# A nanobody against enamine/imine deaminase

The binder covered a mostly helical surface of enamine/imine deaminase, together with the adjoining loops. This surface mixed small alanines with charged side chains, many of them acidic. Structures and changes in binding all came from computer prediction, and nothing was measured at the bench.

Target sequence: MSRTLSTENAPAAIGPYVQGVDLGSMIITSGQIPVDPKTGDVPEDVAAQARQSLENVKAIVESAGLKVGDIVKTTVFVKDLNDFATVNAAYEAFFTEHKATFPARSCVEVARLPKDVKIEIEAIAVRR

Starting nanobody (VHH, 112 residues): EVQLVESGGGLVQAGGSLRLSCVASGITSNLDFMAWYRQPPGNERDWVATILDGYLYYADSVKGRFTVSRDNAKNTLYLQMNSLEPEDTATYYCWDYLRKIWGQGTLVTVSS

The predicted pose of the binder on its target:
């Protein structure tokens, strides 16, 4: 039996989706664009956007009682793969700061993202 | 060869201030993706602060007391530490996320 995840510490779902679902043994987050849940703003630079998307993913994972270290898979959607080194630096910093091992990852370039952001990240975490 | 050398550590009384420096040599680009970590005696290395392309992030334990800055012309990253507490006692390291290198560390001791 699955349940819906909802937290004020990530952007509210503004369409026909939920922030995440908890399947018991694992949770799946929606794709997180880099909207600050408190202000509604999107940072200009891709490094700050990568960080905000990861913070939003973290908030959803934590709402299920899990932690960053429980994330086992991410999918990173970028507008421009020329930003890959910058995205990697922010991504590495995030997991390292939380003393987390790196999850499995896909990173792909996309034609366009909601609100014309530069990055969107989704995650799968497991309950141990 | 790229190296990071920290300096500015020492003995300071609680409530005092120190400014640490991390000088990078042999680099060809700015210090855009850097961090400060610290290792308290007998403990693991803990995250202190990060700079990502000008954006600053701080561990909760140091927010409001520590400030990161950089001087790209001098290839130097700084950590200004104010209102120091005995729990801030540690060896402080800088880390370069792009080049995957640590500095050798500088010891900060905060006495009560």
């Amino acid at each position: 039996m699955s349940r819906t995840l909802s937290t004020e510490n990530a952007p509210a779902a503004i369409g026909p989706y939920v922030q995440g679902v908890d399947l018991g043994s694992m949770i799946i987050t929606s794709g997180q664009i880099p909207v600050d849940p408190k202000t509604g703003d999107v940072p200009e630079d891709v490094a700050a956007q990568a960080r905000q998307s990861l913070e939003n993913v973290k908030a959803i994972v934590e709402s299920a009682g899990l932690k960053v270290g429980d994330i086992v898979k991410t999918t990173v959607f970028v507008k421009d793969l020329n930003d890959f080194a910058t995205v990697n630096a922010a991504y590495e910093a995030f997991f390292t700061e939380h003393k987390a091992t790196f999850p499995a990852r896909s990173c792909v370039e996309v034609a366009r993202l909601p609100k014309d952001v530069k990055i969107e990240i989704e995650a799968i975490a497991v309950r141990r | 060869e790229v190296q990071l050398v920290e300096s500015g550590g020492g003995l300071v009384q609680a409530g005092g201030s120190l400014r640490l420096s991390c000088v990078a040599s042999g680099i060809t680009s700015n210090l855009d993706f850097m961090a400060w970590y610290r290792q308290p005696p007998g403990n693991e290395r803990d995250w202190v602060a990060t700079i990502l392309d000008g954006y600053l992030y701080y561990a909760d334990s140091v927010k409001g007391r520590f400030t990161v800055s950089r001087d790209n012309a001098k290839n130097t990253l700084y950590l200004q530490m104010n209102s120091l507490e005995p729990e801030d006692t540690a060896t402080y390291y800088c880390w370069d996320y792009l080049r995957k290198i640590w500095g050798q560390g500088t010891l900060v001791t905060v006495s009560s």

Both chains were numbered sequentially, without an antibody numbering scheme. Each swap was made on the best design up to that point, called the template, and was compared with it.

## 1. K100H

With K100H in place, predicted binding was about the same as for the starting template. The binder's K100, in CDR3, had formed a salt bridge with target E92, and histidine made a hydrogen bond to the same glutamate. A polar partner seemed to be enough here, even without a full positive charge. The template kept its lysine.

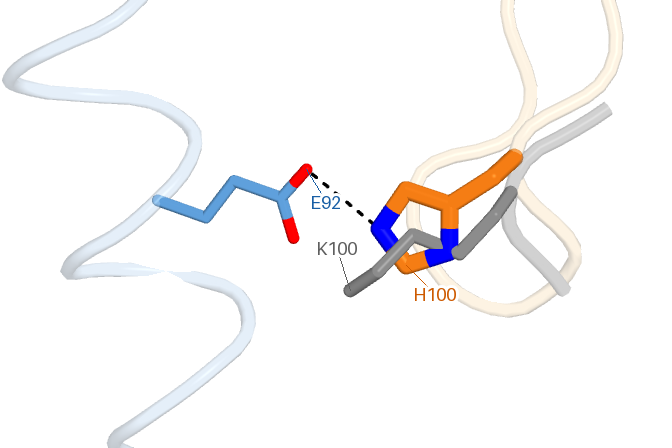
K100H beside target E92, with the old side chain in gray, the new one in orange and target residues in blue. In every panel, a dashed line is a polar contact in that particular model; the text follows the consensus of the predictions, so the two can differ.

## 2. D53I

After D53I, the binder was predicted to bind much as before. Its D53, in CDR2, had sat close to target D45, pairing two negative charges. Isoleucine removed that pairing and rested against D45, while binder Y55 gained contact with target P43. The benefit of losing the repulsion may have been offset by placing a hydrocarbon next to a carboxylate. The swap was not kept.

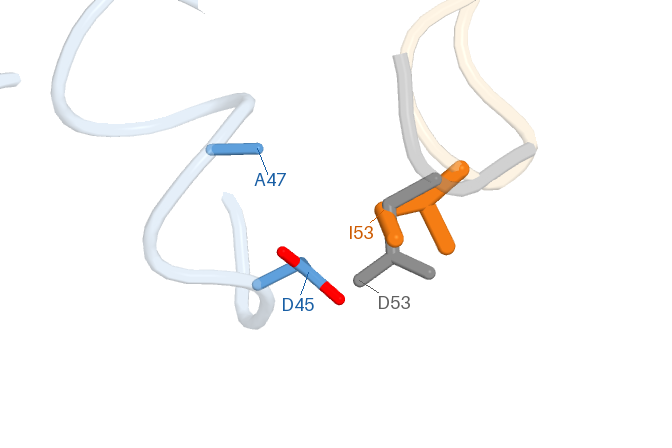
D53I with target D45 and A47.

## 3. Y57F

The complex with the Y57F binder was predicted to be far looser than with the template. The tyrosine, in CDR2, had lain against target R51. Phenylalanine lacks only the hydroxyl, yet the model could no longer place the binder reliably. The tyrosine's contacts did not explain so large a loss, and the swap was dropped.

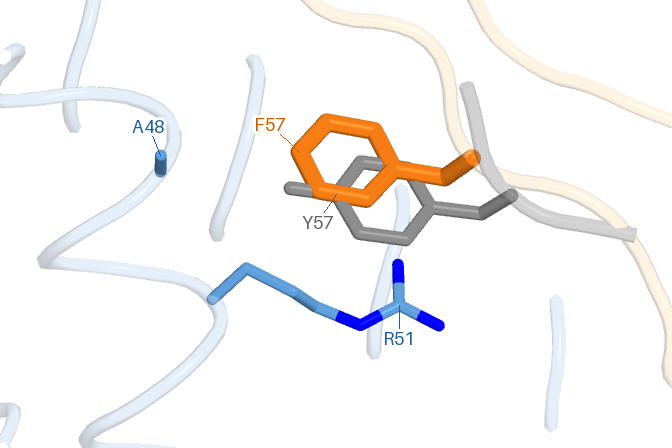
Y57F with target A48 and R51.

## 4. K100L

With K100L in place, computed binding was weaker than for the template. Leucine could neither replace the lysine's salt bridge to target E92 nor donate a hydrogen bond as histidine had. That was a plausible cause, although no dependable binding arrangement emerged to check it against. K100 stayed.

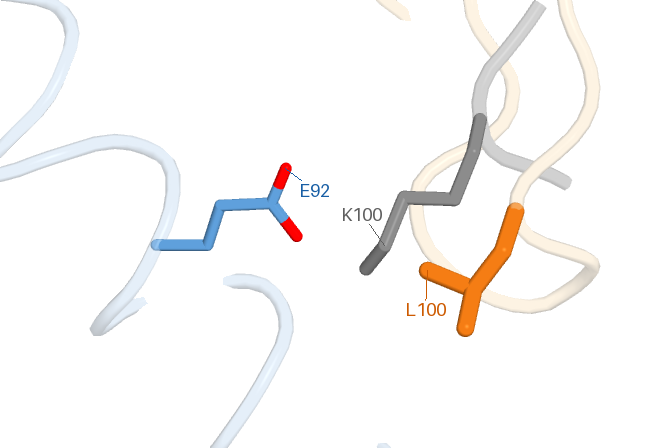
K100L beside target E92.

## 5. L52F

After L52F, the binder was expected to bind far more loosely. Its L52, in CDR2, had made a nonpolar contact with target A90. The larger, rigid ring may not have fitted against the helix, but the modelled complex was too uncertain to show this. Leucine was retained.

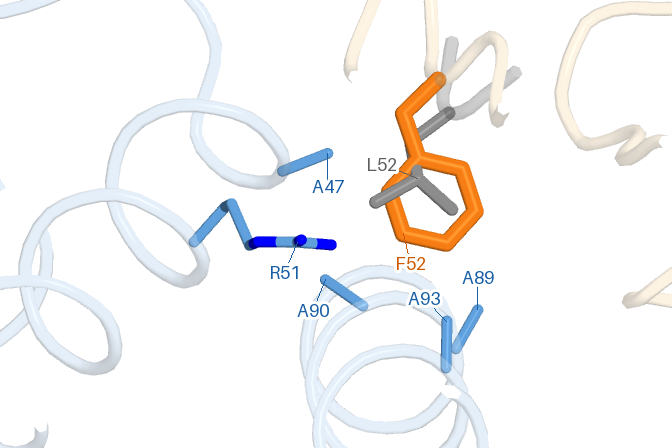
L52F among target A47, R51, A89, A90 and A93.

## 6. T50N

The modelled complex with the T50N binder was far looser than with the template. The threonine, in CDR2, had hydrogen-bonded to target E97, which binder W47 also held. Asparagine can donate hydrogen bonds too, but it reaches farther and lacks threonine's branched shape. The binder's position became uncertain, suggesting that polarity alone was not enough, and the swap was discarded.

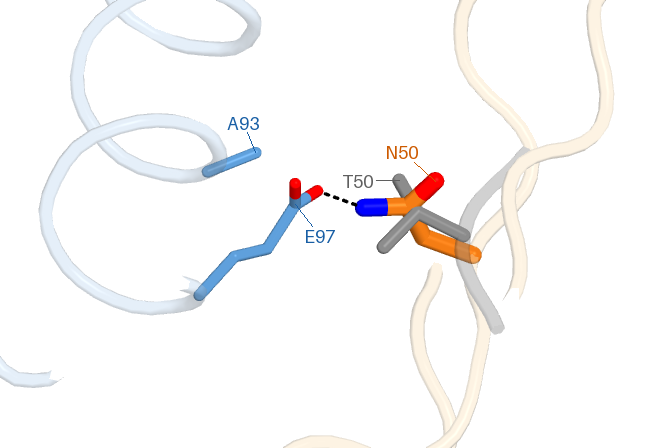
T50N with target A93 and E97.

## 7. Y97F

With Y97F in place, predicted binding was weaker than for the template. The binder's Y97, in CDR3, had rested on target E92 and A93. Phenylalanine preserved the ring but gave no trustworthy placement. The hydroxyl therefore seemed to matter, though the starting model showed no hydrogen bond from it to the target. Tyrosine stayed.

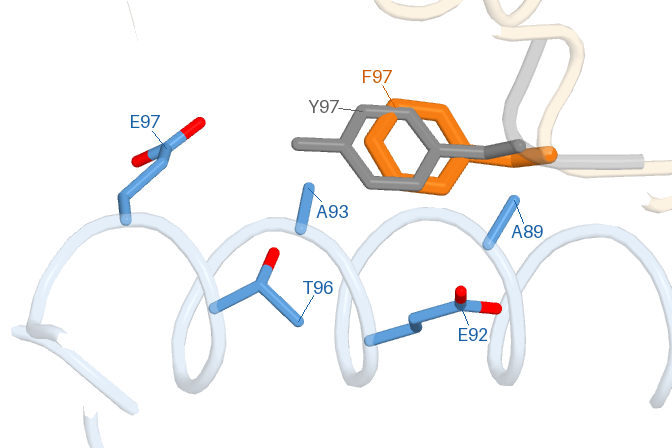
Y97F with target A89, E92, A93, T96 and E97.

## 8. T50K

After T50K, the binder was predicted to bind far more loosely. In principle, lysine could have turned the threonine's hydrogen bond with target E97 into a salt bridge, but the model found no convincing way to seat the binder. Together with T50N, this suggested a spot with room only for a short side chain. The template was unchanged.

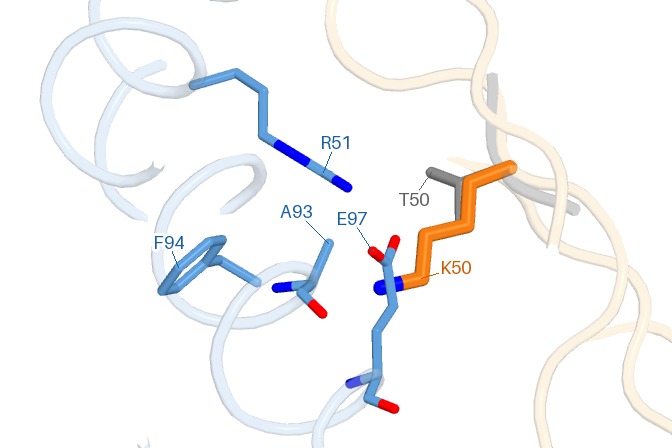
T50K laid onto the earlier design's pose, with target R51, A93, F94 and E97.

## 9. D53N

The complex with the D53N binder was predicted to be tighter than with the template. Where aspartate had faced target D45 with a like charge, asparagine formed a hydrogen bond to it. Isoleucine had also removed the charge, without a gain, so the added polar attraction probably made the difference. This design became the template.

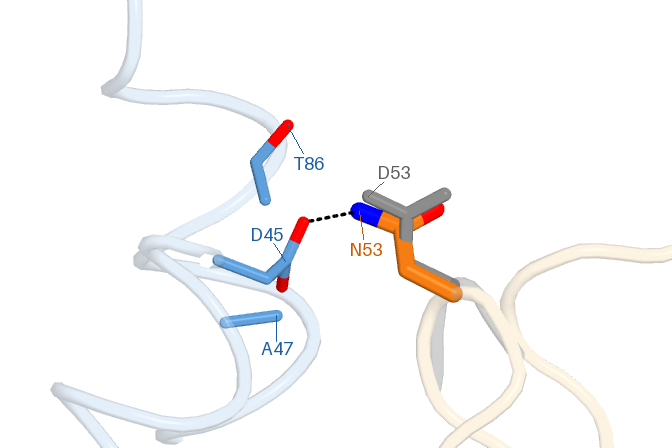
D53N with target D45, A47 and T86.

## 10. K100F

With K100F in place, computed binding was weaker than for the D53N template. Phenylalanine still touched target E92, but the salt bridge was gone. Both nonpolar replacements had now lost ground while histidine had held level, which pointed to a need for a polar bond to this glutamate. The swap was not carried forward.

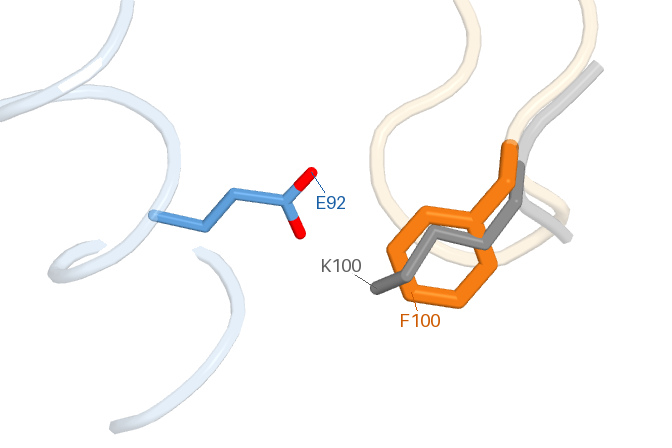
K100F beside target E92.

## 11. Y55I

After Y55I, the binder was expected to bind more loosely. The tyrosine, in CDR2, had spanned target D45 and A48, whereas isoleucine reached only A48. The shorter side chain apparently could not cover both the helix and the loop leading into it. Y55 was kept.

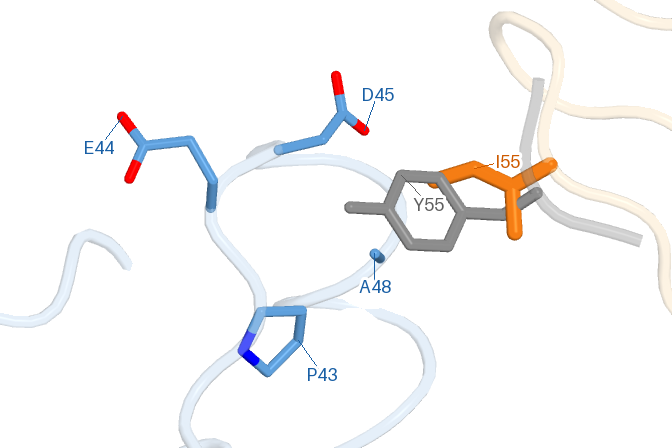
Y55I with target P43, E44, D45 and A48.

## 12. Y57S

The modelled complex with the Y57S binder was far looser than with the template. Serine offered a hydroxyl but removed the ring that had lain against target R51, and the binder had no well-defined position. Read alongside Y57F, this suggested that neither a plain phenyl ring nor a small polar group could stand in for tyrosine. The swap was dropped.

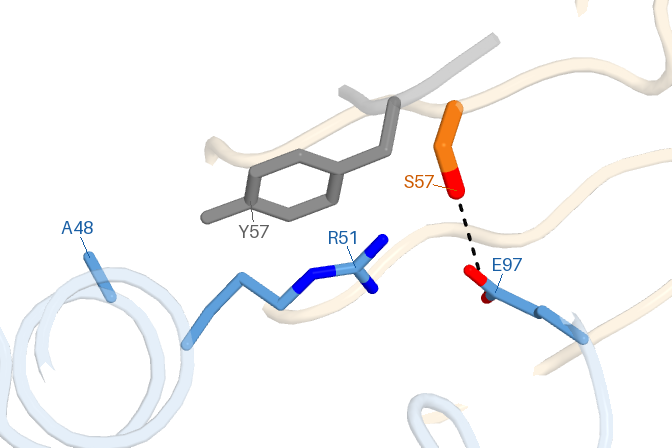
Y57S with target A48, R51 and E97.

## 13. N53R

With N53R in place, predicted binding was stronger than for the template. Asparagine had made a hydrogen bond to target D45. Arginine lay against that residue, formed a salt bridge with it and also reached target T86 with a hydrogen bond. The progression from acid to neutral amide to base fitted a position governed by the negative charge of D45. This design became the template.

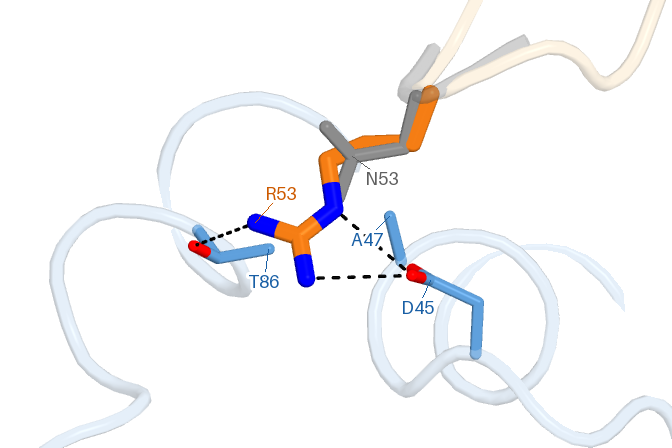
N53R with target D45, A47 and T86.

## 14. L52F

After L52F, this time alongside R53, the binder was predicted to bind far more loosely. The ring met target A47, whereas leucine had touched A90. Binder F33, in CDR1, lost its contact with target T86, and binder Y97 gained a hydrogen bond to target E97. These shifts suggested that the extra bulk disturbed the fit by more than the new bond could repay. L52 stayed.

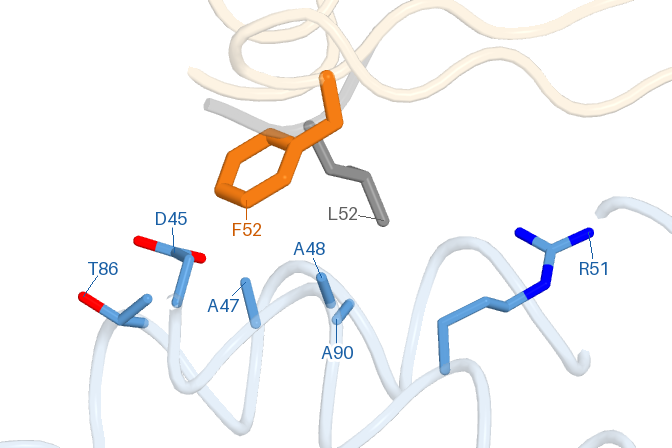
L52F among target D45, A47, A48, R51, T86 and A90.

## 15. Y57W

The complex with the Y57W binder was predicted to be tighter than with the template. Tyrosine had touched only target R51, while tryptophan stretched along the helix over A48, R51 and E55. Its broad ring system suits the flat end of an arginine and probably buried more surface.

Nearby contacts shifted as well. Binder F33 left target T86 and gained A90 and A93, and binder L52 moved from target A90 to A47, so some of the gain may have come from this resettling. The design, carrying R53 and W57, became the template.

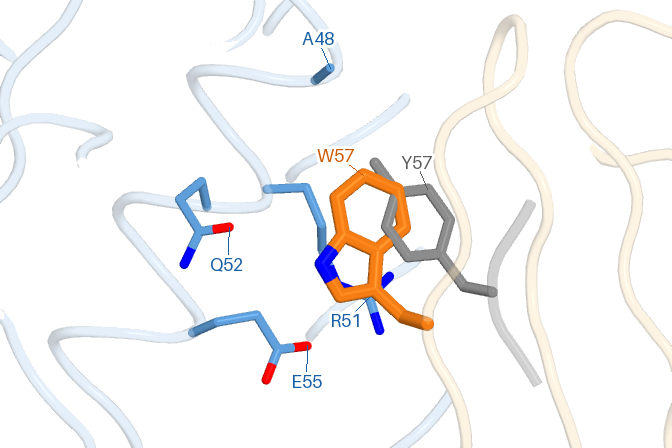
Y57W with target A48, R51, Q52 and E55.

## 16. Y97N

With Y97N in place, computed binding was far weaker than for the template. By this stage binder Y97 rested on target A93 and E97 and hydrogen-bonded to the latter. Asparagine made no lasting contact with the target. Elsewhere, binder Y55 lost a hydrogen bond to the backbone of target E44, and binder W57 lost touch with target E55. With Y97F, this suggested that the position needed both the ring's reach and the hydroxyl at its tip. Tyrosine was retained.

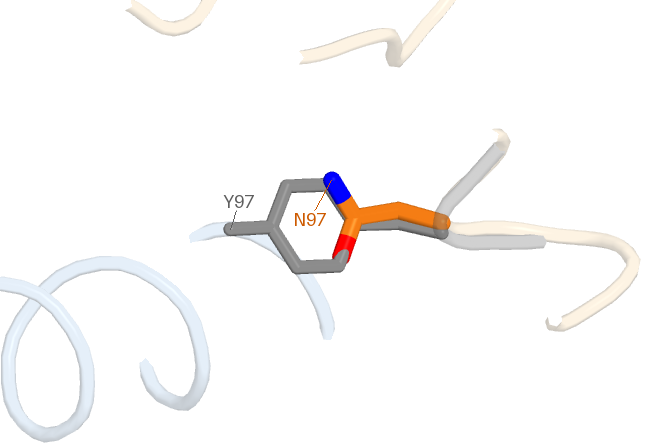
Y97N, with the old binder laid onto the new pose and no target residue close enough to be drawn.

## 17. W57F

After W57F, the binder was expected to bind far more loosely. Phenylalanine kept the contact with target R51 but gave up A48 and E55. Binder F33 lost target A90 and A93 and gained A47, binder L52 moved from target A47 to R51, and binder R53 regained a hydrogen bond to target T86.

Tyrosine had also touched only R51 and was far better tolerated, so lost coverage was unlikely to be the whole explanation. The position may have needed a large ring bearing a polar group, which tyrosine and tryptophan both provide. W57 stayed.

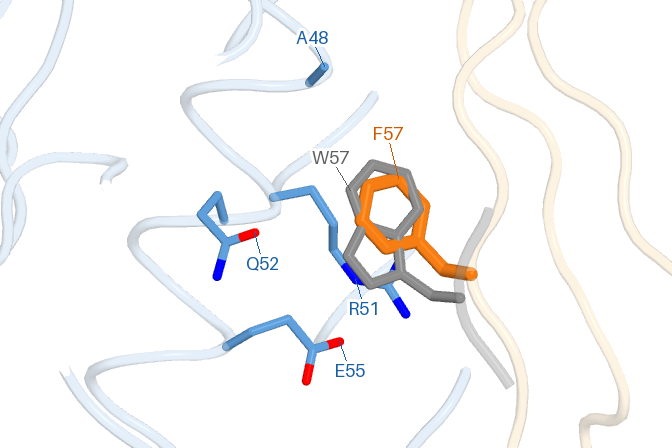
W57F with target A48, R51, Q52 and E55.

## The final design

The best design overall was design 15, which differed from the start by D53R/Y57W. It was predicted to bind far better than the starting nanobody, and its interface was modelled with confidence.

Final sequence: EVQLVESGGGLVQAGGSLRLSCVASGITSNLDFMAWYRQPPGNERDWVATILRGYLWYADSVKGRFTVSRDNAKNTLYLQMNSLEPEDTATYYCWDYLRKIWGQGTLVTVSS

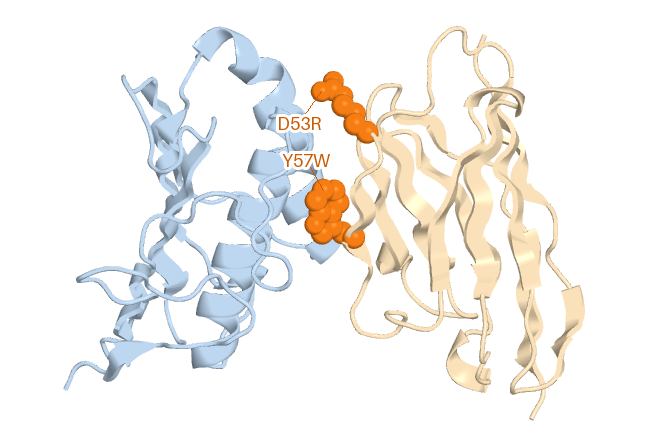
The whole final complex, with the target in pale blue, the binder in pale orange and the side chains that differ from the start as orange spheres.

## What the predictions favored on this target

The predictions favored polar partners for the target's acidic residues. Opposite target D45, arginine did best at binder position 53, followed by asparagine. Target E92 called for lysine or histidine at binder position 100. Target E97 was held by hydrogen bonds from binder W47, T50 and Y97, with the short threonine and the long tyrosine preferred over each replacement tried.

Large aromatic side chains with a polar group were favored along the helix bearing target A48, R51 and E55. Tryptophan was best at binder position 57, and tyrosine at binder position 55 bridged to the neighboring loop. The target's alanines were covered by nonpolar residues, with binder L52 on A47 and binder F33 on A89, A90 and A93. Binder framework residues E44, R45 and D46 also engaged target K99, but these, like F33 and W47, were never varied.

On the binder, the predictions argued against an acid at position 53, nonpolar residues at 100, longer side chains at 50, a bulky ring at 52, and smaller replacements for the aromatics at 55, 57 and 97. Even the seemingly mild change from tyrosine to phenylalanine weakened predicted binding at both 57 and 97.